Side-chain edits in a minibinder against rubrerythrin

The target is bacterial rubrerythrin: MTAEQKEQLIKSQQGELNAVLIYQRLARITKHEKGEEVFSEIAADEGKHATILKSYTNEVLKPDGKKAKVVGFLYKLLGHNFVMGLLEKGELKSIDNYEPLKNDFPKIQQIIDDELRHAAMAKSLLR

The starting minibinder is: SELERKIRNIKRLFRRLRRLLRKLYKLLKKGLDEGNIEEYKKIAEEVKRRSKIILEIITQDQEANEIFFDVAEIMMKISEHIEENSN

All structures and binding effects here are computed predictions, not laboratory measurements.

The first mutant, R18E/F69L, is predicted to bind much more weakly than the starting design. Binder R18, in helix 1, originally lies against target L77, and binder F69, in helix 3, against target K67, V70 and L86. The mutant cannot be placed reliably, and the charge reversal and the lost aromatic ring cannot be judged separately.

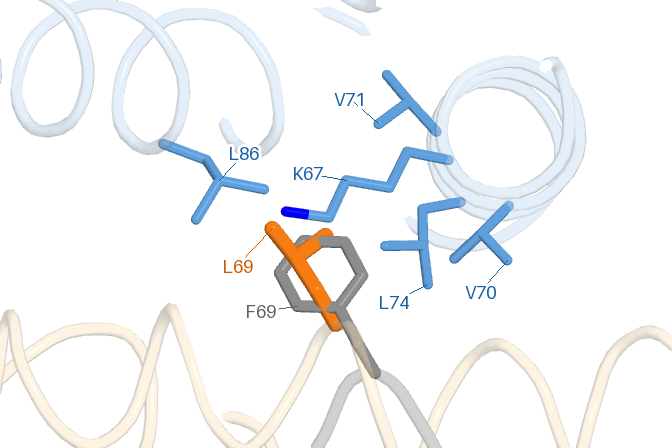
F69L beside target K67, V70, V71, L74 and L86, with the old side chain gray, the new one orange and target residues blue. Only one of the repeated predictions is pictured each time, with dashes for its possible hydrogen bonds; some don't hold up in repeat predictions, and the text doesn't count them.

M76Y is computed to be strongly unfavorable. The binder's methionine, in helix 3, rests against target K69, V70 and F73. Tyrosine gives no dependable model of the complex, perhaps because a rigid ring cannot follow this surface as a flexible chain does.

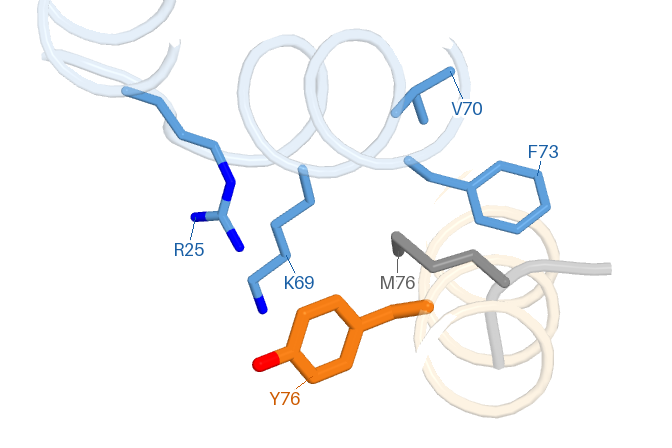
M76Y with target R25, K69, V70 and F73.

M76F is also predicted to bind far more weakly, with its placement uncertain. Phenylalanine lacks tyrosine's hydroxyl, so the shared ring is the likelier obstacle beside target V70 and F73.

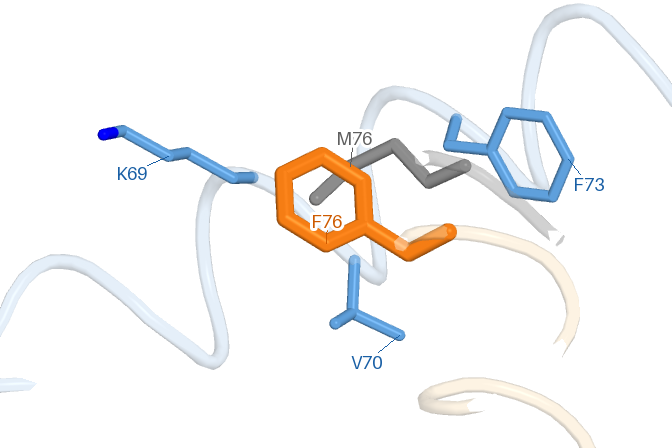
M76F with target K69, V70 and F73.

The double mutant F14V/R18K is computed to be very unfavorable. In the running best, binder F14 reaches from helix 1 to target L74, L77 and L78. Valine may be too short to span these leucines, but R18K also alters a contact with L77, and no trustworthy arrangement emerges to separate the effects.

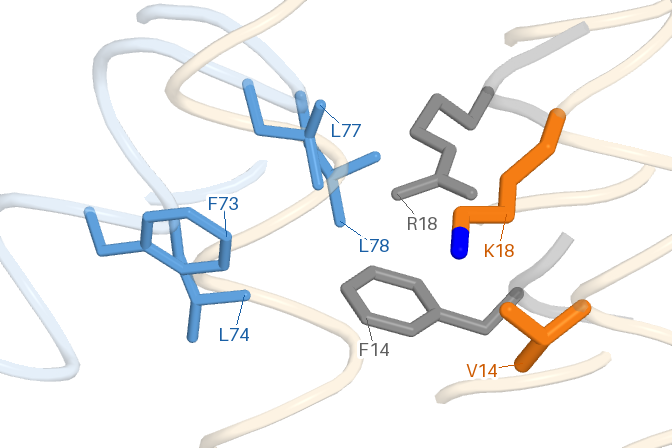
F14V/R18K laid onto the earlier design's pose, with target F73, L74, L77 and L78.

With E73D, the binder is predicted to bind more weakly. Its E73, in helix 3, meets target K66 and V70. Aspartate keeps the negative charge but is one methylene shorter, so reach may matter here, although the mutant's own contacts are uncertain.

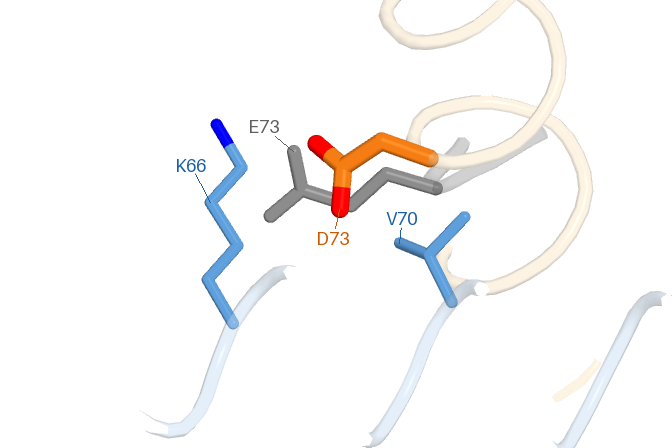
E73D with target K66 and V70.

F68V is computed to be unfavorable. The binder's F68 extends from helix 3 to target L74 and F82. The mutant has no well-defined position, and a small branched side chain probably leaves this hydrophobic space underfilled.

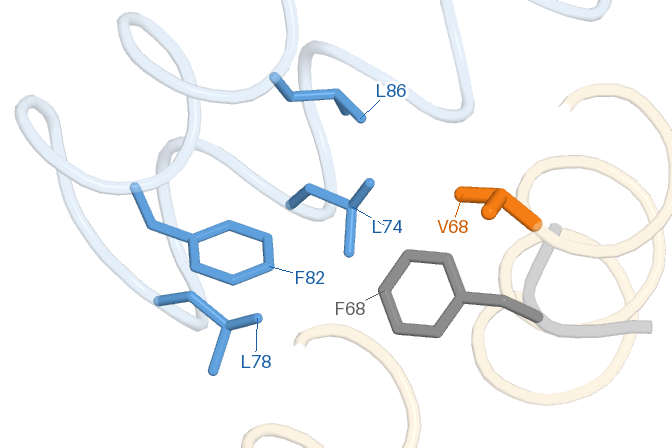
F68V with target L74, L78, F82 and L86.

F69M is predicted to bind much more weakly, and the complex is not modelled with confidence. This single edit suggests that being hydrophobic is not enough against target K67, V70 and L86, where a broad, flat ring may serve better.

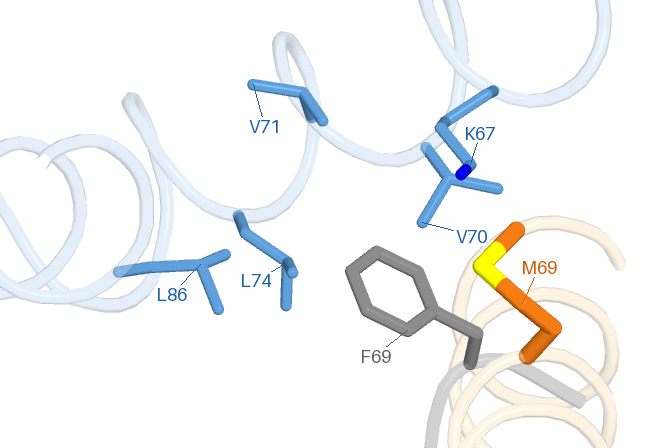
F69M with target K67, V70, V71, L74 and L86.

The pair L17E/F69Y is computed to be highly unfavorable. It puts a charge at binder position 17, where leucine in helix 1 touched target L78, and adds a hydroxyl to the ring at 69. Either polar group could be costly to bury, but the model is too uncertain to say which.

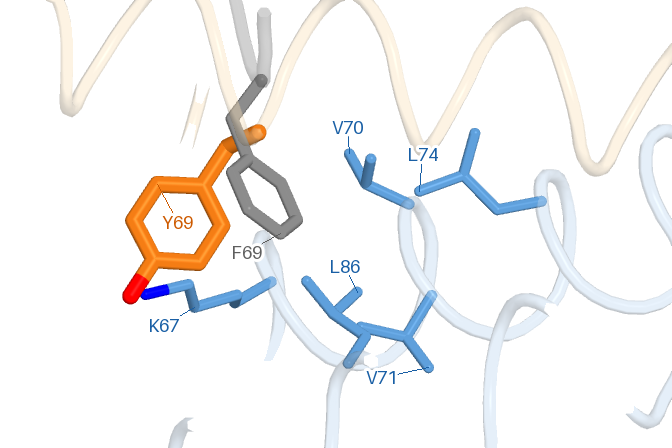
F69Y, from L17E/F69Y, laid onto the earlier design's pose, with target K67, V70, V71, L74 and L86.

S51T/I58L is predicted to bind far more weakly. Both positions lie in binder helix 2, where S51 only grazes target F82 and I58 contacts target L86. The edits are chemically mild, yet no reliable complex results, and the original contacts do not explain so large an effect.

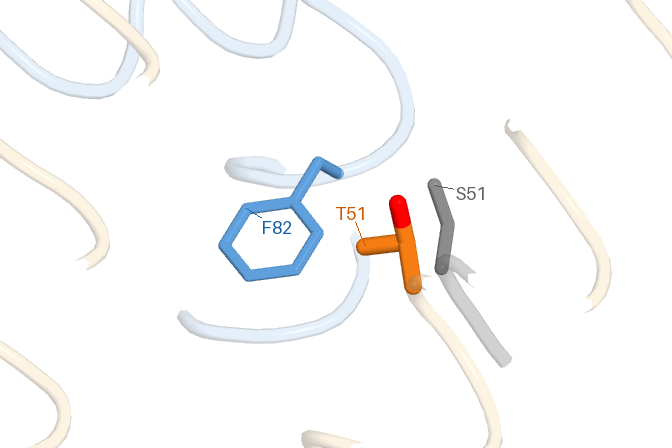
S51T, from S51T/I58L, laid onto the earlier design's pose, with target F82.

For M76A, the computed effect is strongly unfavorable, again without a settled placement. Alanine presumably cannot cover target K69, V70 and F73. Taken with the aromatic replacements, this suggests that binder position 76 needs both length and flexibility.

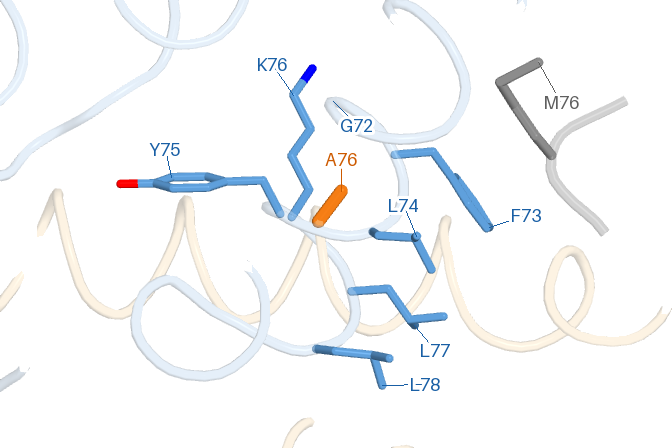
M76A laid onto the earlier design's pose, with target residues G72 through L78.

Q60R/F69W is predicted to bind more tightly and becomes the running best. Binder position 60, in helix 2, makes no lasting target contact as either residue. W69 keeps the contacts with target K67, V70 and L86 and adds V71 and L74. Meanwhile, binder F68 gains target L86, and binder T59 loses target K89. The larger ring plausibly fills this hydrophobic patch better, though neither edit is tested alone. Both are carried forward.

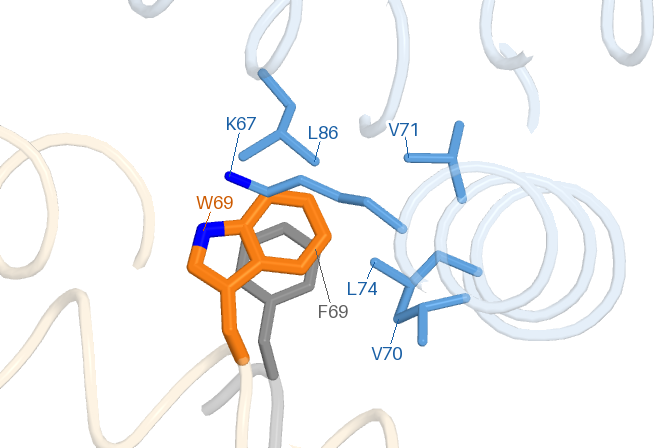
F69W, from Q60R/F69W, with target K67, V70, V71, L74 and L86.

Against this new running best, F14V/L21M is computed to be very unfavorable. Both edits fall in binder helix 1, where F14 meets target L74, L77 and L78, and L21 meets L78. The mutant's position is unresolved. F14V is common to this mutant and F14V/R18K, which casts suspicion on it without isolating it.

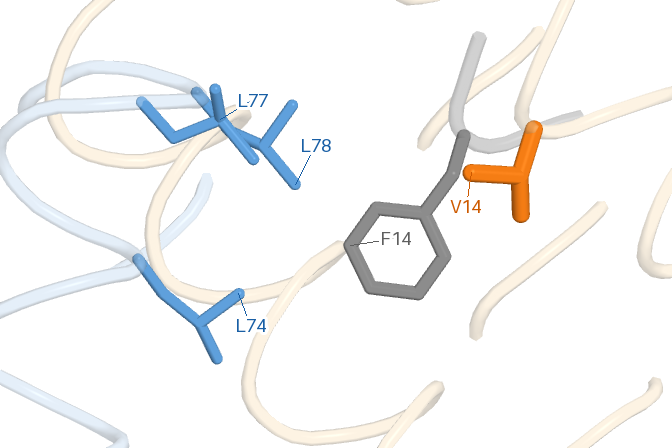
F14V, from F14V/L21M, laid onto the earlier design's pose, with target L74, L77 and L78.

A72V is predicted to bind more weakly. The alanine in binder helix 3 touches target L74, whereas valine also reaches V70 and F73. More contact is not necessarily a better fit: the added bulk may crowd a close approach between helices, and valine is also a poorer helix former.

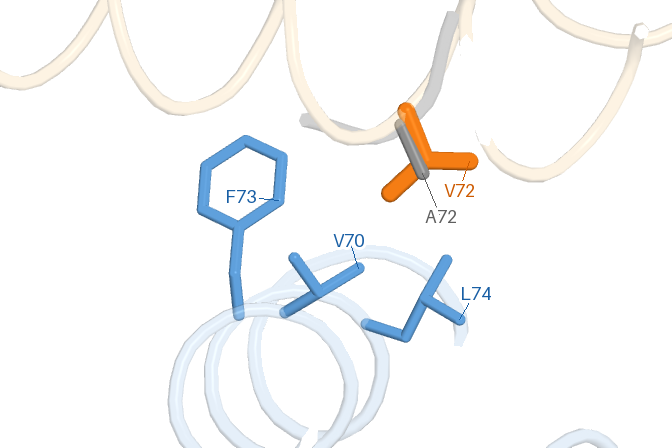
A72V with target V70, F73 and L74.

E56G/F68L is computed to be strongly unfavorable and yields no credible placement. Binder E56, in helix 2, has no consistent target partner, while F68 now lies against target L74, F82 and L86. Leucine may cover these less well, but glycine could also loosen the helix.

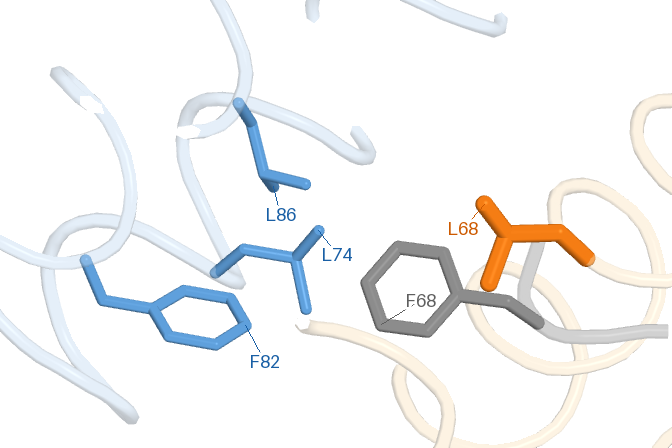
F68L, from E56G/F68L, with target L74, F82 and L86.

The mutant L21H is predicted to bind much more weakly. Histidine does not retain the leucine's contact with target L78, and the binder shifts on the target. Binder F14 loses target L74 and L78, and binder L17 loses L78. Helix 1 thus gives up hydrophobic packing with no apparent compensation.

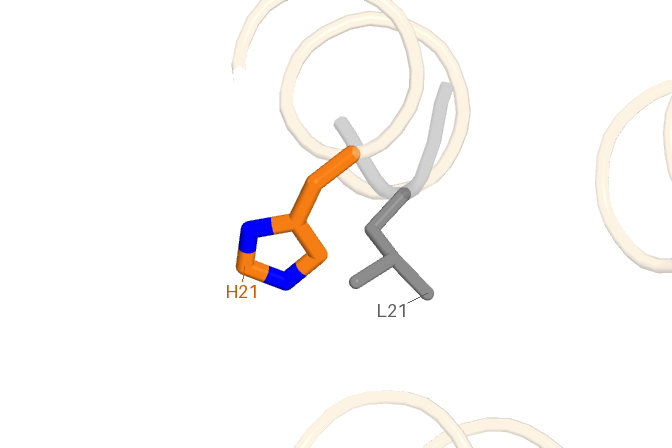
L21H, with the old binder laid onto the new pose and no target residue near enough to draw.

R18E/F68Q is computed to be highly unfavorable, and its contacts cannot be assigned. Polar glutamine seems ill suited to the space among target L74, F82 and L86, although the charge reversal beside target L77 may contribute.

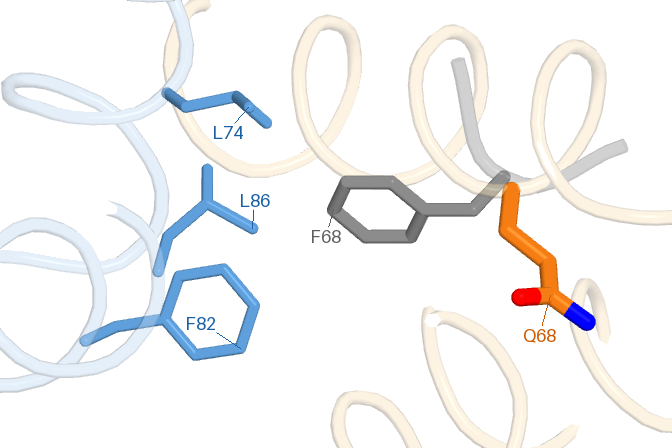
F68Q, from R18E/F68Q, laid onto the earlier design's pose, with target L74, F82 and L86.

L55I is predicted to bind about as tightly as the running best and is not kept. In binder helix 2, isoleucine preserves the contacts with target F82 and G85 while trading L86 for K89. This site seems to accept either branching pattern.

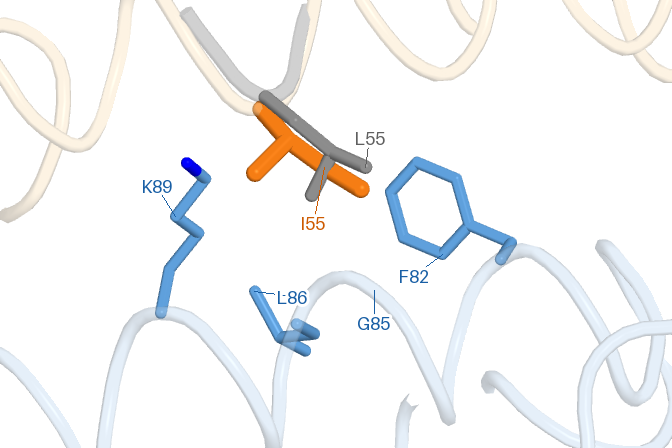
L55I with target F82, G85, L86 and K89.

E56Q/F68L is predicted to bind far more weakly, with no reliable model of the complex. Glutamine suits a helix much better than glycine does, so the repeated result points toward losing the ring beside target L74, F82 and L86. Both mutants also remove the binder's charge at 56, however, so F68L is not isolated.

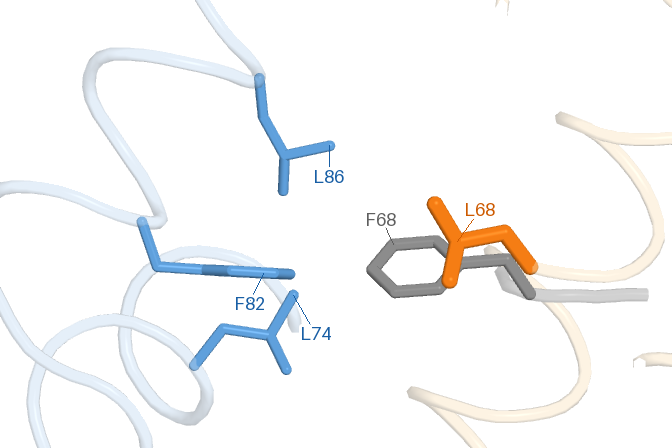
F68L, from E56Q/F68L, with target L74, F82 and L86.

L21D is computed to be strongly favorable and becomes the running best. Aspartate gives up the leucine's contact with target L78 and forms no persistent one of its own. As with L21H, binder F14 loses target L74 and L78, and binder L17 loses L78. Here, however, helix 2 takes over: binder K48 gains target L77 and L78, and T59 regains target K89. The benefit may come from this rearrangement, though the contacts do not reveal why aspartate produces it and histidine does not.

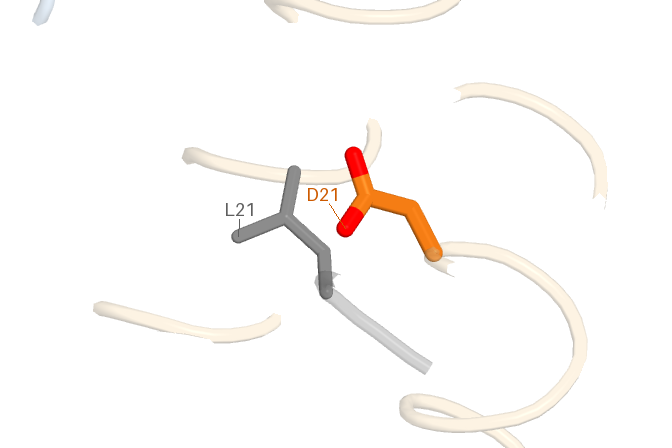
L21D, with the old binder laid onto the new pose and no target residue near enough to draw.

The best design overall carries L21D/Q60R/F69W, has a confidently modelled interface and is predicted to bind much more tightly than the start: SELERKIRNIKRLFRRLRRLDRKLYKLLKKGLDEGNIEEYKKIAEEVKRRSKIILEIITRDQEANEIFWDVAEIMMKISEHIEENSN

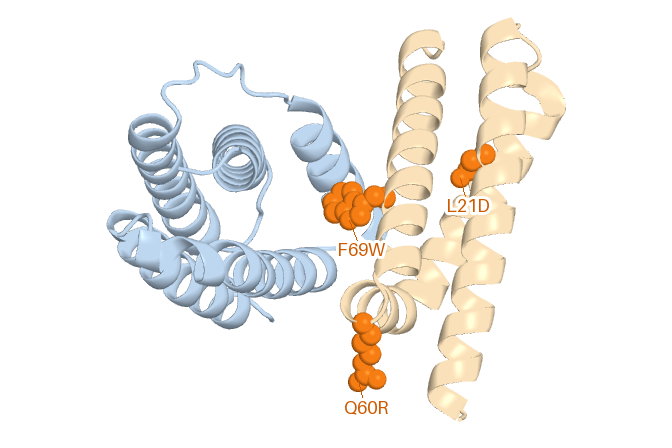
The whole final complex, with the target pale blue, the binder pale orange and the side chains that differ from the start as orange spheres.

The predictions favor a binder that covers the target's helical, largely hydrophobic surface from K66 to K89, chiefly with its own helices 2 and 3. In helix 3, they favor aromatic rings at F68, against target L74 and F82, and at W69, against target K67, V70, V71, L74 and L86. They also favor a small A72 near target L74, the full length of E73 beside target K66 and V70, and a flexible M76 across target K69, V70 and F73. Binder M75 and S79 meet F73 as well, but are untested.

In helix 2, binder V47, K48 and S51 cover target L78, I54 and L55 meet target F82, and T59 reaches target K89. Leucine and isoleucine serve about equally at 55. In helix 1, aspartate at 21 is favored, apparently through an indirect effect. The computed results argue against smaller or polar replacements at 68, methionine at 69, added bulk at 72, shortening at 73, rings or alanine at 76, and histidine at 21.